Client: The target is beta-hydroxyacyl-ACP dehydratase from Treponema: MIIEHDELSTLVPHSGKMFIIDRISDADAKAWKIESQTKITRDFMFYDEKLDAAPNYACFEIIAQTISALTGLYARENGLPPNMGFILSVSNLHFEFDSIKEGQIVTAQAQREAAVDNVYSFTAELFLDGKPAGSGNLTVMEASE

The starting antibody Fv, numbered sequentially along each chain, is: VH: QVQLQESGPGLVKPSETLSLTCTVSGFSFDFSIIHWVRQAPGKGLEWLGVINGDGNPTYNTPFTSRLTISVDTSKNQFSLKLSSVTAADTAVYYCAREGKSRSFHWGQGTLVTVSS VL: EIVLTQSPDFQSVTPKEKVTITCRASQSVSKNLHWYQQKPDQSPKLLIKHASTLESGIPSRFSGSGSGTDFTLTINSLEAEDAATYYCQQLYSYPLTFGQGTKLEIK

Predicted complex (target, then binder):
Amino acid sequence: MIIEHDELSTLVPHSGKMFIIDRISDADAKAWKIESQTKITRDFMFYDEKLDAAPNYACFEIIAQTISALTGLYARENGLPPNMGFILSVSNLHFEFDSIKEGQIVTAQAQREAAVDNVYSFTAELFLDGKPAGSGNLTVMEASE
Amino acid sequence: QVQLQESGPGLVKPSETLSLTCTVSGFSFDFSIIHWVRQAPGKGLEWLGVINGDGNPTYNTPFTSRLTISVDTSKNQFSLKLSSVTAADTAVYYCAREGKSRSFHWGQGTLVTVSS
Amino acid sequence: EIVLTQSPDFQSVTPKEKVTITCRASQSVSKNLHWYQQKPDQSPKLLIKHASTLESGIPSRFSGSGSGTDFTLTINSLEAEDAATYYCQQLYSYPLTFGQGTKLEIK
């Protein structure tokens, strides 16, 4: 399933924060798997004119918003209200690049590995223009409402 | 709905430049990742390189001095040029789009024969 | 560069039998491995993605397993139309590489 930018912004409950991913290129909310794509442009939130690029830590936000989109999609598919999430921990986060140049495509894949109460563990993988370029593990807590 | 079609000269003389095009449809260029792969007759598959819709390529190391991969978004075309060809470059050349979950959608391929 | 070695190179098989093809990587590729079928004068056709996920439209007699360095493609009840050459492909690192191929023929 493909979700373009305008629809995607309705799934991510980031209060007051700029939404930075461009689209969902694949998702399966029942299997808790998602893939996003972001093309780096000079208008990208983290674009640094001194680097003439986006710094690699921008990919952490890309991953966070990709996971948030998955939880938003799950909630919508199940008739649940959207809910806030907080990152509790990040481990083994590794980027094989220092920056992402204008015109490059960042693909982020995230999959839930476990859930205990309102705490979820995810694995994430990153690709630059199709080249495998990083990975990490994230633990997310869903806020009680 | 994704379609890729390679086209090229069929026959190229040794030492000359092989030029191919891959005409594409059914997907957005803005997020396109296109690979080039070749297969010598009766042999296996060899990855040549990849390019995105903005024209950012990555080449397999043995080909970096001879290979150029490019894109023309106005023509919905990706192109490959391989210079200084020899008989070893005789192969079927494929373009393939990397789609969802990193699956490849392959074109039909085009045979290029390098011969005097 | 990650070398993929398939076994066997060639196999002649009776219809309805189970066929097993292996792919061994020179280093771990996790589950980043695809399987393809290729018939003469055709492009490769994706069968299995990420070691074990069946591609849409592919018959359920095909299955894949493995992780790390050792992978298996299985055809549980061979059909005549399955005569083809089969390739594994790793997508773990550039350059992307393919196995040398396994040719299946029908007796």

Consultant: Every structure and binding change here is a computational prediction rather than a measurement.

Client: Heavy-chain Ser32 grazes target Ile105, while heavy-chain Arg102 rests against target Phe127 and hydrogen-bonds to the Gly130 backbone. True or false: with Ser32→Leu/Arg102→Thr, predicted binding falls below the start's.

Consultant: True, far below. The variant has no reliably predicted pose, and this pair alone cannot show which change is responsible.

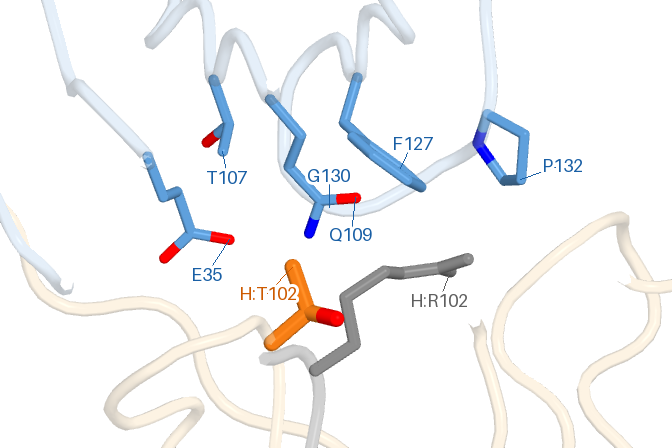
Heavy-chain Arg102→Thr near target Phe127 and Gly130, with the old side chain gray, the new one orange and target residues blue. The close-ups each come from a single predicted structure, whose polar contacts are dashed; the text counts only contacts that most of the models share.

Client: Heavy-chain Ser101 hydrogen-bonds to target Asp26 and, through its backbone, to Glu35. Which way does predicted affinity move with Ser101→Tyr?

Consultant: Downward. The binding geometry becomes uncertain, but a bulky ring may not fit where serine sits.

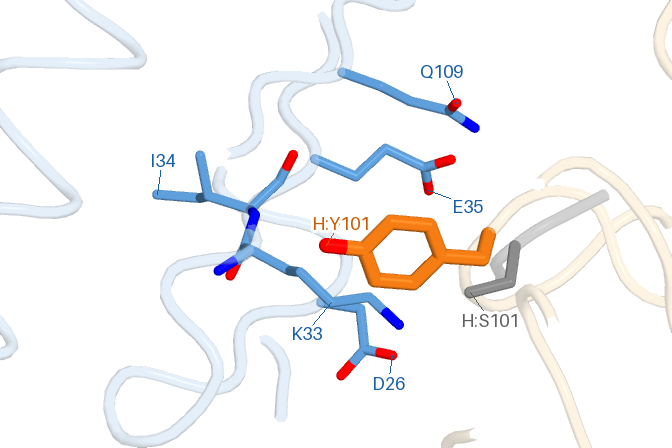
Heavy-chain Ser101→Tyr near target Asp26 and Glu35.

Client: Heavy-chain Ile33 contacts target Asp129 and Gly130. Light-chain Tyr94 lies against target Gly130, Lys131 and Pro132, hydrogen-bonding to the backbone of the first two. Does heavy-chain Ile33→Tyr/light-chain Tyr94→Phe gain or lose affinity?

Consultant: It loses a great deal of predicted affinity, leaving no dependable pose. Crowding at heavy-chain 33 or the missing hydroxyl at light-chain 94 could be to blame.

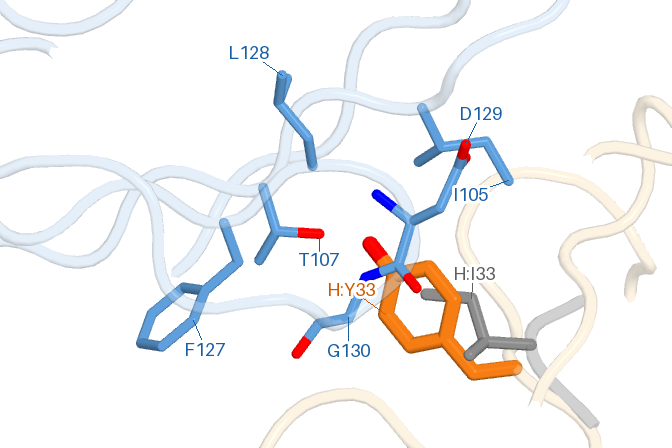
Heavy-chain Ile33→Tyr, laid onto the earlier design's pose, near target Asp129 and Gly130.

Client: Is heavy-chain Arg102→Thr alone, at the contact with target Phe127 and Gly130, likely to make the binder stickier?

Consultant: No, it is predicted to be far less sticky, so this change does harm even without heavy-chain Leu32. Its placement is unclear, but threonine is probably too short to reach the target's Gly130 backbone.

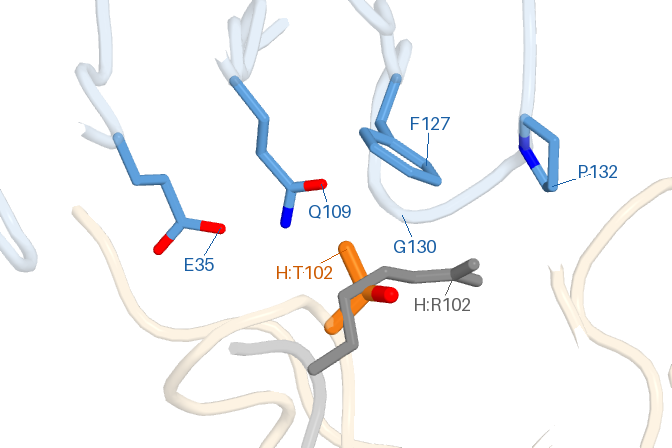
Heavy-chain Arg102→Thr near target Phe127, Gly130 and Pro132.

Client: Heavy-chain Phe31 nestles against target Asp22, Arg23, Gln37 and Thr38. True or false: Phe31→Asp weakens predicted binding.

Consultant: True, severely. No trustworthy pose emerges, but aspartate presumably gives up the ring's broad contact and brings negative charge near target Asp22.

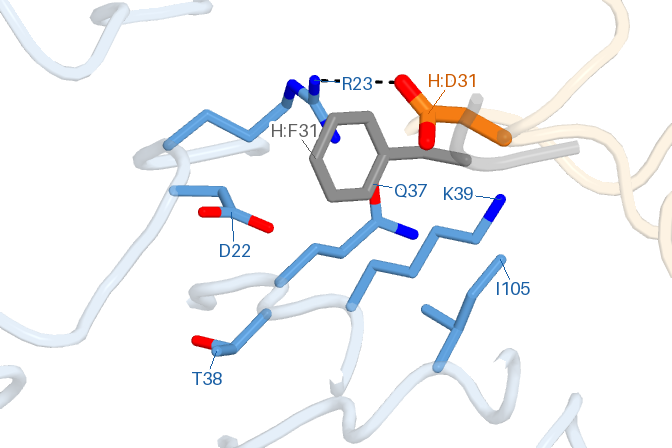
Heavy-chain Phe31→Asp near target Asp22, Arg23 and Gln37.

Client: Light-chain Asn32 only brushes target Glu125. Where does affinity go with Asn32→Tyr?

Consultant: Sharply upward in the prediction, making this the incumbent, the best design so far. Tyrosine hydrogen-bonds to target Glu125 and covers Phe127 and Pro132, so it seems to suit a nonpolar patch with a charged edge. Light-chain Lys31 also gains a salt bridge to target Glu125, although light-chain Tyr94 loses its packing against target Gly130 and its bond to the Lys131 backbone.

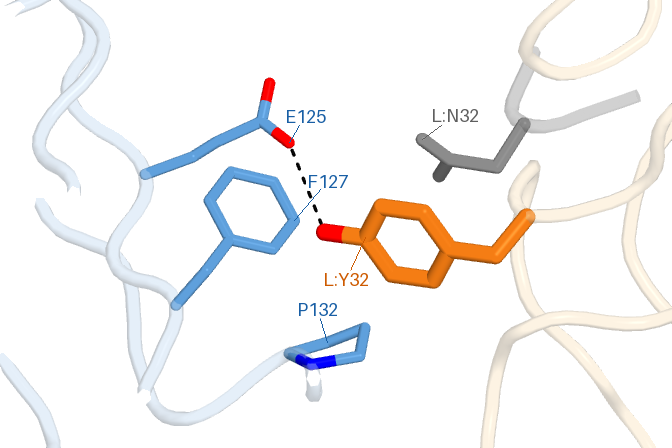
Light-chain Asn32→Tyr near target Glu125, Phe127 and Pro132.

Client: Heavy-chain Ile33→Asp/light-chain Tyr32→Trp replaces that tyrosine and the isoleucine touching target Asp129. Tell me whether it gains or loses affinity.

Consultant: It is predicted to lose heavily against the incumbent, with no settled pose. Aspartate may repel target Asp129, and tryptophan may miss the Glu125 bond, but their effects cannot be separated.

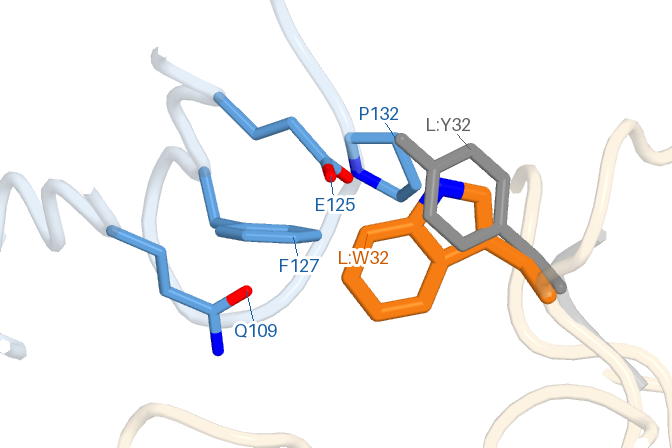
Light-chain Tyr32→Trp, laid onto the earlier design's pose, near target Glu125 and Phe127.

Client: Heavy-chain Ser32 skims target Ile105, and light-chain Ser93 has no consistent target contact. Is heavy-chain Ser32→Ala/light-chain Ser93→Asp likely to be stickier?

Consultant: Yes, modelled binding improves, and both changes carry forward. Alanine still only skims target Ile105, while aspartate forms a salt bridge with target Lys131. That charge pair is a plausible reason, though neither change is tested alone.

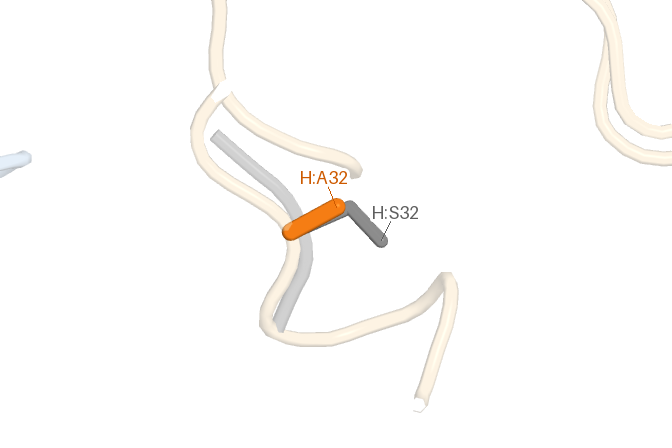
Heavy-chain Ser32→Ala, with no target residue close enough to be drawn.

Client: Heavy-chain Asp30 now just grazes target Lys39 and Ile105. Heavy-chain Arg102 contacts target Phe127 and Pro132 and bonds to the Gly130 backbone. True or false: Asp30→Thr/Arg102→Asp is predicted to bind less well than the incumbent.

Consultant: True, much less well. Threonine keeps the same faint contacts, but aspartate retains only target Phe127. Losing the backbone bond and Pro132 contact may explain the drop, despite extra packing elsewhere.

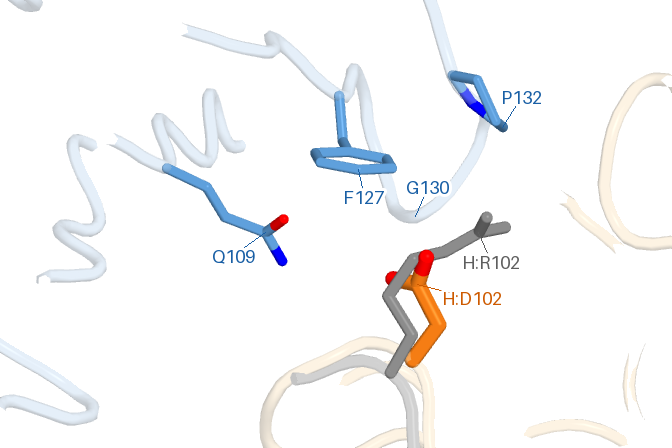
Heavy-chain Arg102→Asp near target Phe127, Gly130 and Pro132.

Client: Heavy-chain Ser28→Gln/Arg102→Ile replaces the same arginine and a serine that scarcely reaches target Arg23. Which direction does computed affinity take?

Consultant: Steeply downward. Glutamine merely brushes target Glu4. Isoleucine lies against target Phe127 and Gly130 without the hydrogen bond or Pro132 contact, suggesting that nonpolar bulk is not enough here, although the change is not isolated.

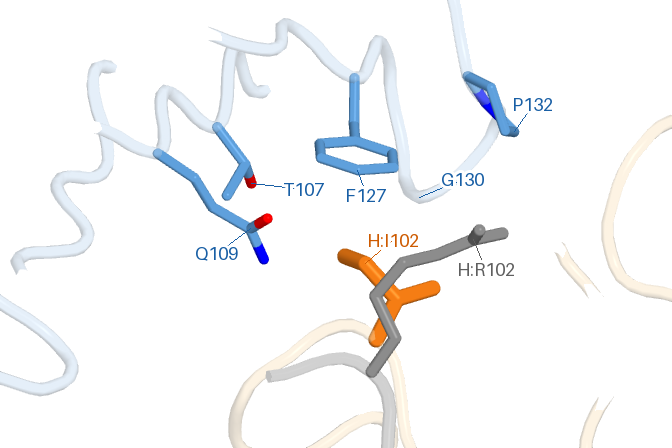
Heavy-chain Arg102→Ile near target Phe127 and Gly130.

Client: Light-chain Leu96 makes no lasting contact with the target. Does Leu96→Phe gain or lose affinity?

Consultant: It gains predicted affinity and becomes the incumbent. The ring settles against target Lys131, probably because it reaches farther than leucine. Meanwhile, heavy-chain Asp30 gains a backbone hydrogen bond to target Lys39, and light-chain Tyr94 loses a bond to the target's Asp129 backbone.

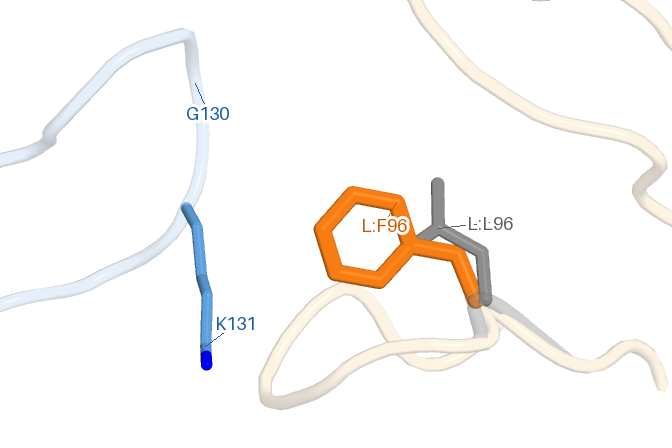
Light-chain Leu96→Phe near target Gly130 and Lys131.

Client: Heavy-chain Asp30 now has both that bond and a salt bridge to target Lys39, while light-chain Tyr92 lightly touches target Lys131 and Pro132. Should heavy-chain Asp30→Asn/light-chain Tyr92→Ala be stickier?

Consultant: No, expected binding is about the same, so the incumbent stays. Asparagine keeps the backbone bond without the salt bridge, and alanine keeps the light contacts. Neither the charge nor the ring appears essential.

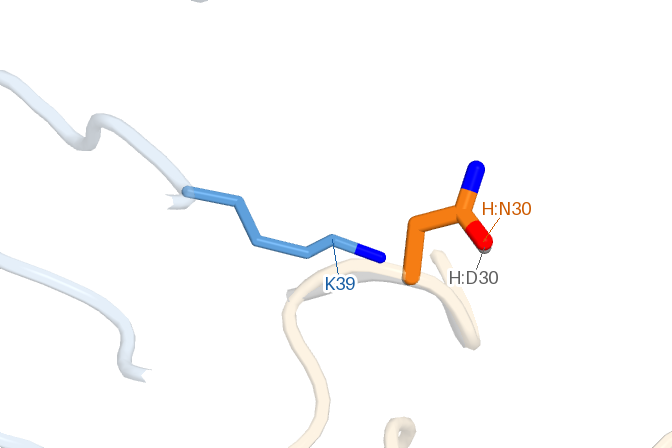
Heavy-chain Asp30→Asn near target Lys39.

Client: Heavy-chain Arg102 still meets target Phe127, Pro132 and the Gly130 backbone. True or false: Arg102→Gln lowers predicted affinity.

Consultant: False, it is predicted to bind about as well, though the incumbent keeps arginine. Glutamine preserves the packing and the backbone bond, so reach and a hydrogen-bond donor seem to matter more than charge. Elsewhere, new packing appears, while heavy-chain Ser101 loses its hydrogen bonds and heavy-chain Asp30 its salt bridge.

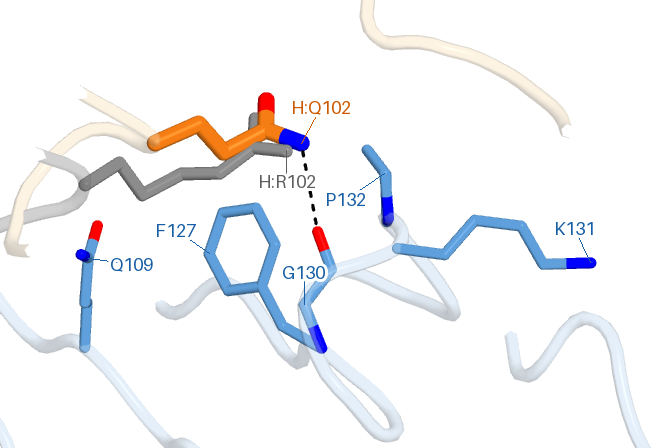
Heavy-chain Arg102→Gln near target Phe127, Gly130 and Pro132.

Client: Light-chain Tyr32 bonds to target Glu125 and covers Phe127 and Pro132. How does modelled affinity move with Tyr32→Ala?

Consultant: Far downward. Alanine makes no stable target contact. Light-chain Lys31 also loses its salt bridge to target Glu125, and light-chain Phe96 shifts from target Lys131 to Pro132, so the tyrosine probably steadies neighbouring contacts too.

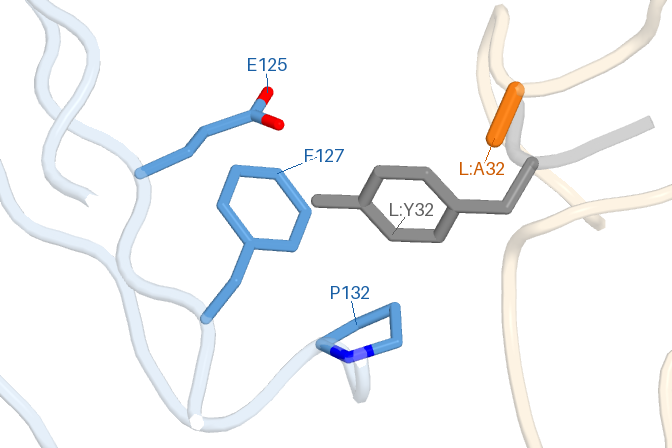
Light-chain Tyr32→Ala near target Glu125, Phe127 and Pro132.

Client: Heavy-chain Phe31→Tyr/light-chain Tyr32→Leu changes that same tyrosine and the ring lying against target Asp22, Arg23, Gln37 and Lys39. Is affinity gained or lost?

Consultant: Predicted affinity falls. The new tyrosine hydrogen-bonds to target Asp22 and trades Lys39 contact for Ile105. Leucine keeps only target Pro132, while the light-chain Lys31 salt bridge and Phe96 packing disappear. Those losses plausibly outweigh the new bond, but neither change is isolated.

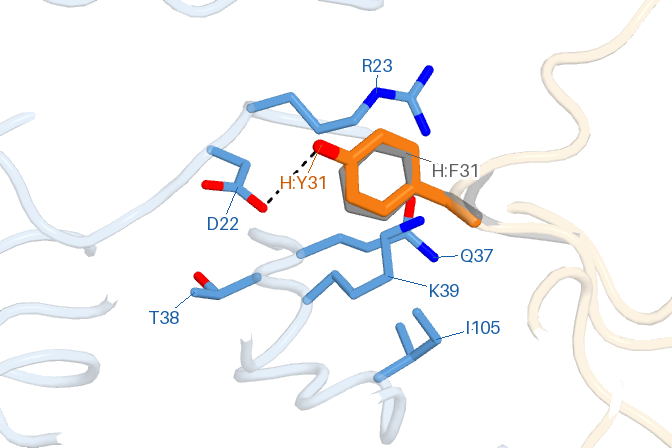
Heavy-chain Phe31→Tyr near target Asp22, Arg23, Gln37 and Ile105.

Client: Which design is best overall?

Consultant: The one carrying heavy-chain Ser32→Ala and light-chain Asn32→Tyr/Ser93→Asp/Leu96→Phe. It is predicted to bind far better than the start, with a confidently modelled interface. Its sequence is: VH: QVQLQESGPGLVKPSETLSLTCTVSGFSFDFAIIHWVRQAPGKGLEWLGVINGDGNPTYNTPFTSRLTISVDTSKNQFSLKLSSVTAADTAVYYCAREGKSRSFHWGQGTLVTVSS VL: EIVLTQSPDFQSVTPKEKVTITCRASQSVSKYLHWYQQKPDQSPKLLIKHASTLESGIPSRFSGSGSGTDFTLTINSLEAEDAATYYCQQLYDYPFTFGQGTKLEIK

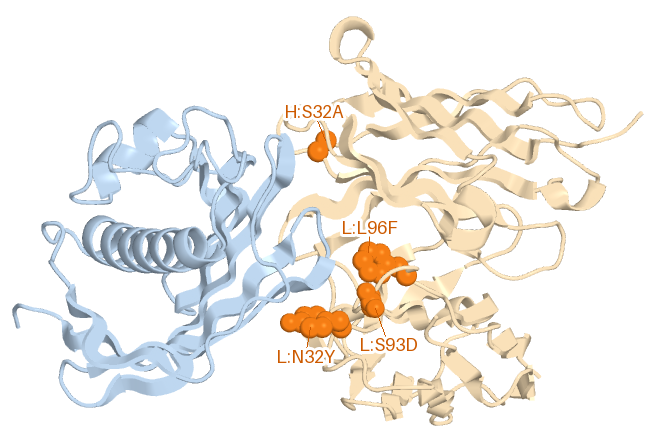
The whole final complex, with the target pale blue, the binder pale orange and side chains that differ from the start as orange spheres.

Client: What does this target want from a binder?

Consultant: The predictions favor engaging the target's stretch from Glu125 to Pro132. That means tyrosine at light-chain 32, combining ring packing with a hydrogen bond, and a long donor such as arginine or glutamine at heavy-chain 102 to reach the target's Gly130 backbone. Around target Lys131, they favor phenylalanine at light-chain 96 and probably aspartate at light-chain 93. Elsewhere, they favor an aromatic ring at heavy-chain 31 and a small residue like serine at heavy-chain 101, while heavy-chain 30 and light-chain 92 look tolerant.

They argue against short or purely nonpolar side chains at heavy-chain 102, aspartate at heavy-chain 31, a bulky ring at heavy-chain 101, and giving up light-chain Tyr32. Heavy-chain Ile33 and light-chain Tyr94 also seem best kept, though that evidence comes only from paired changes.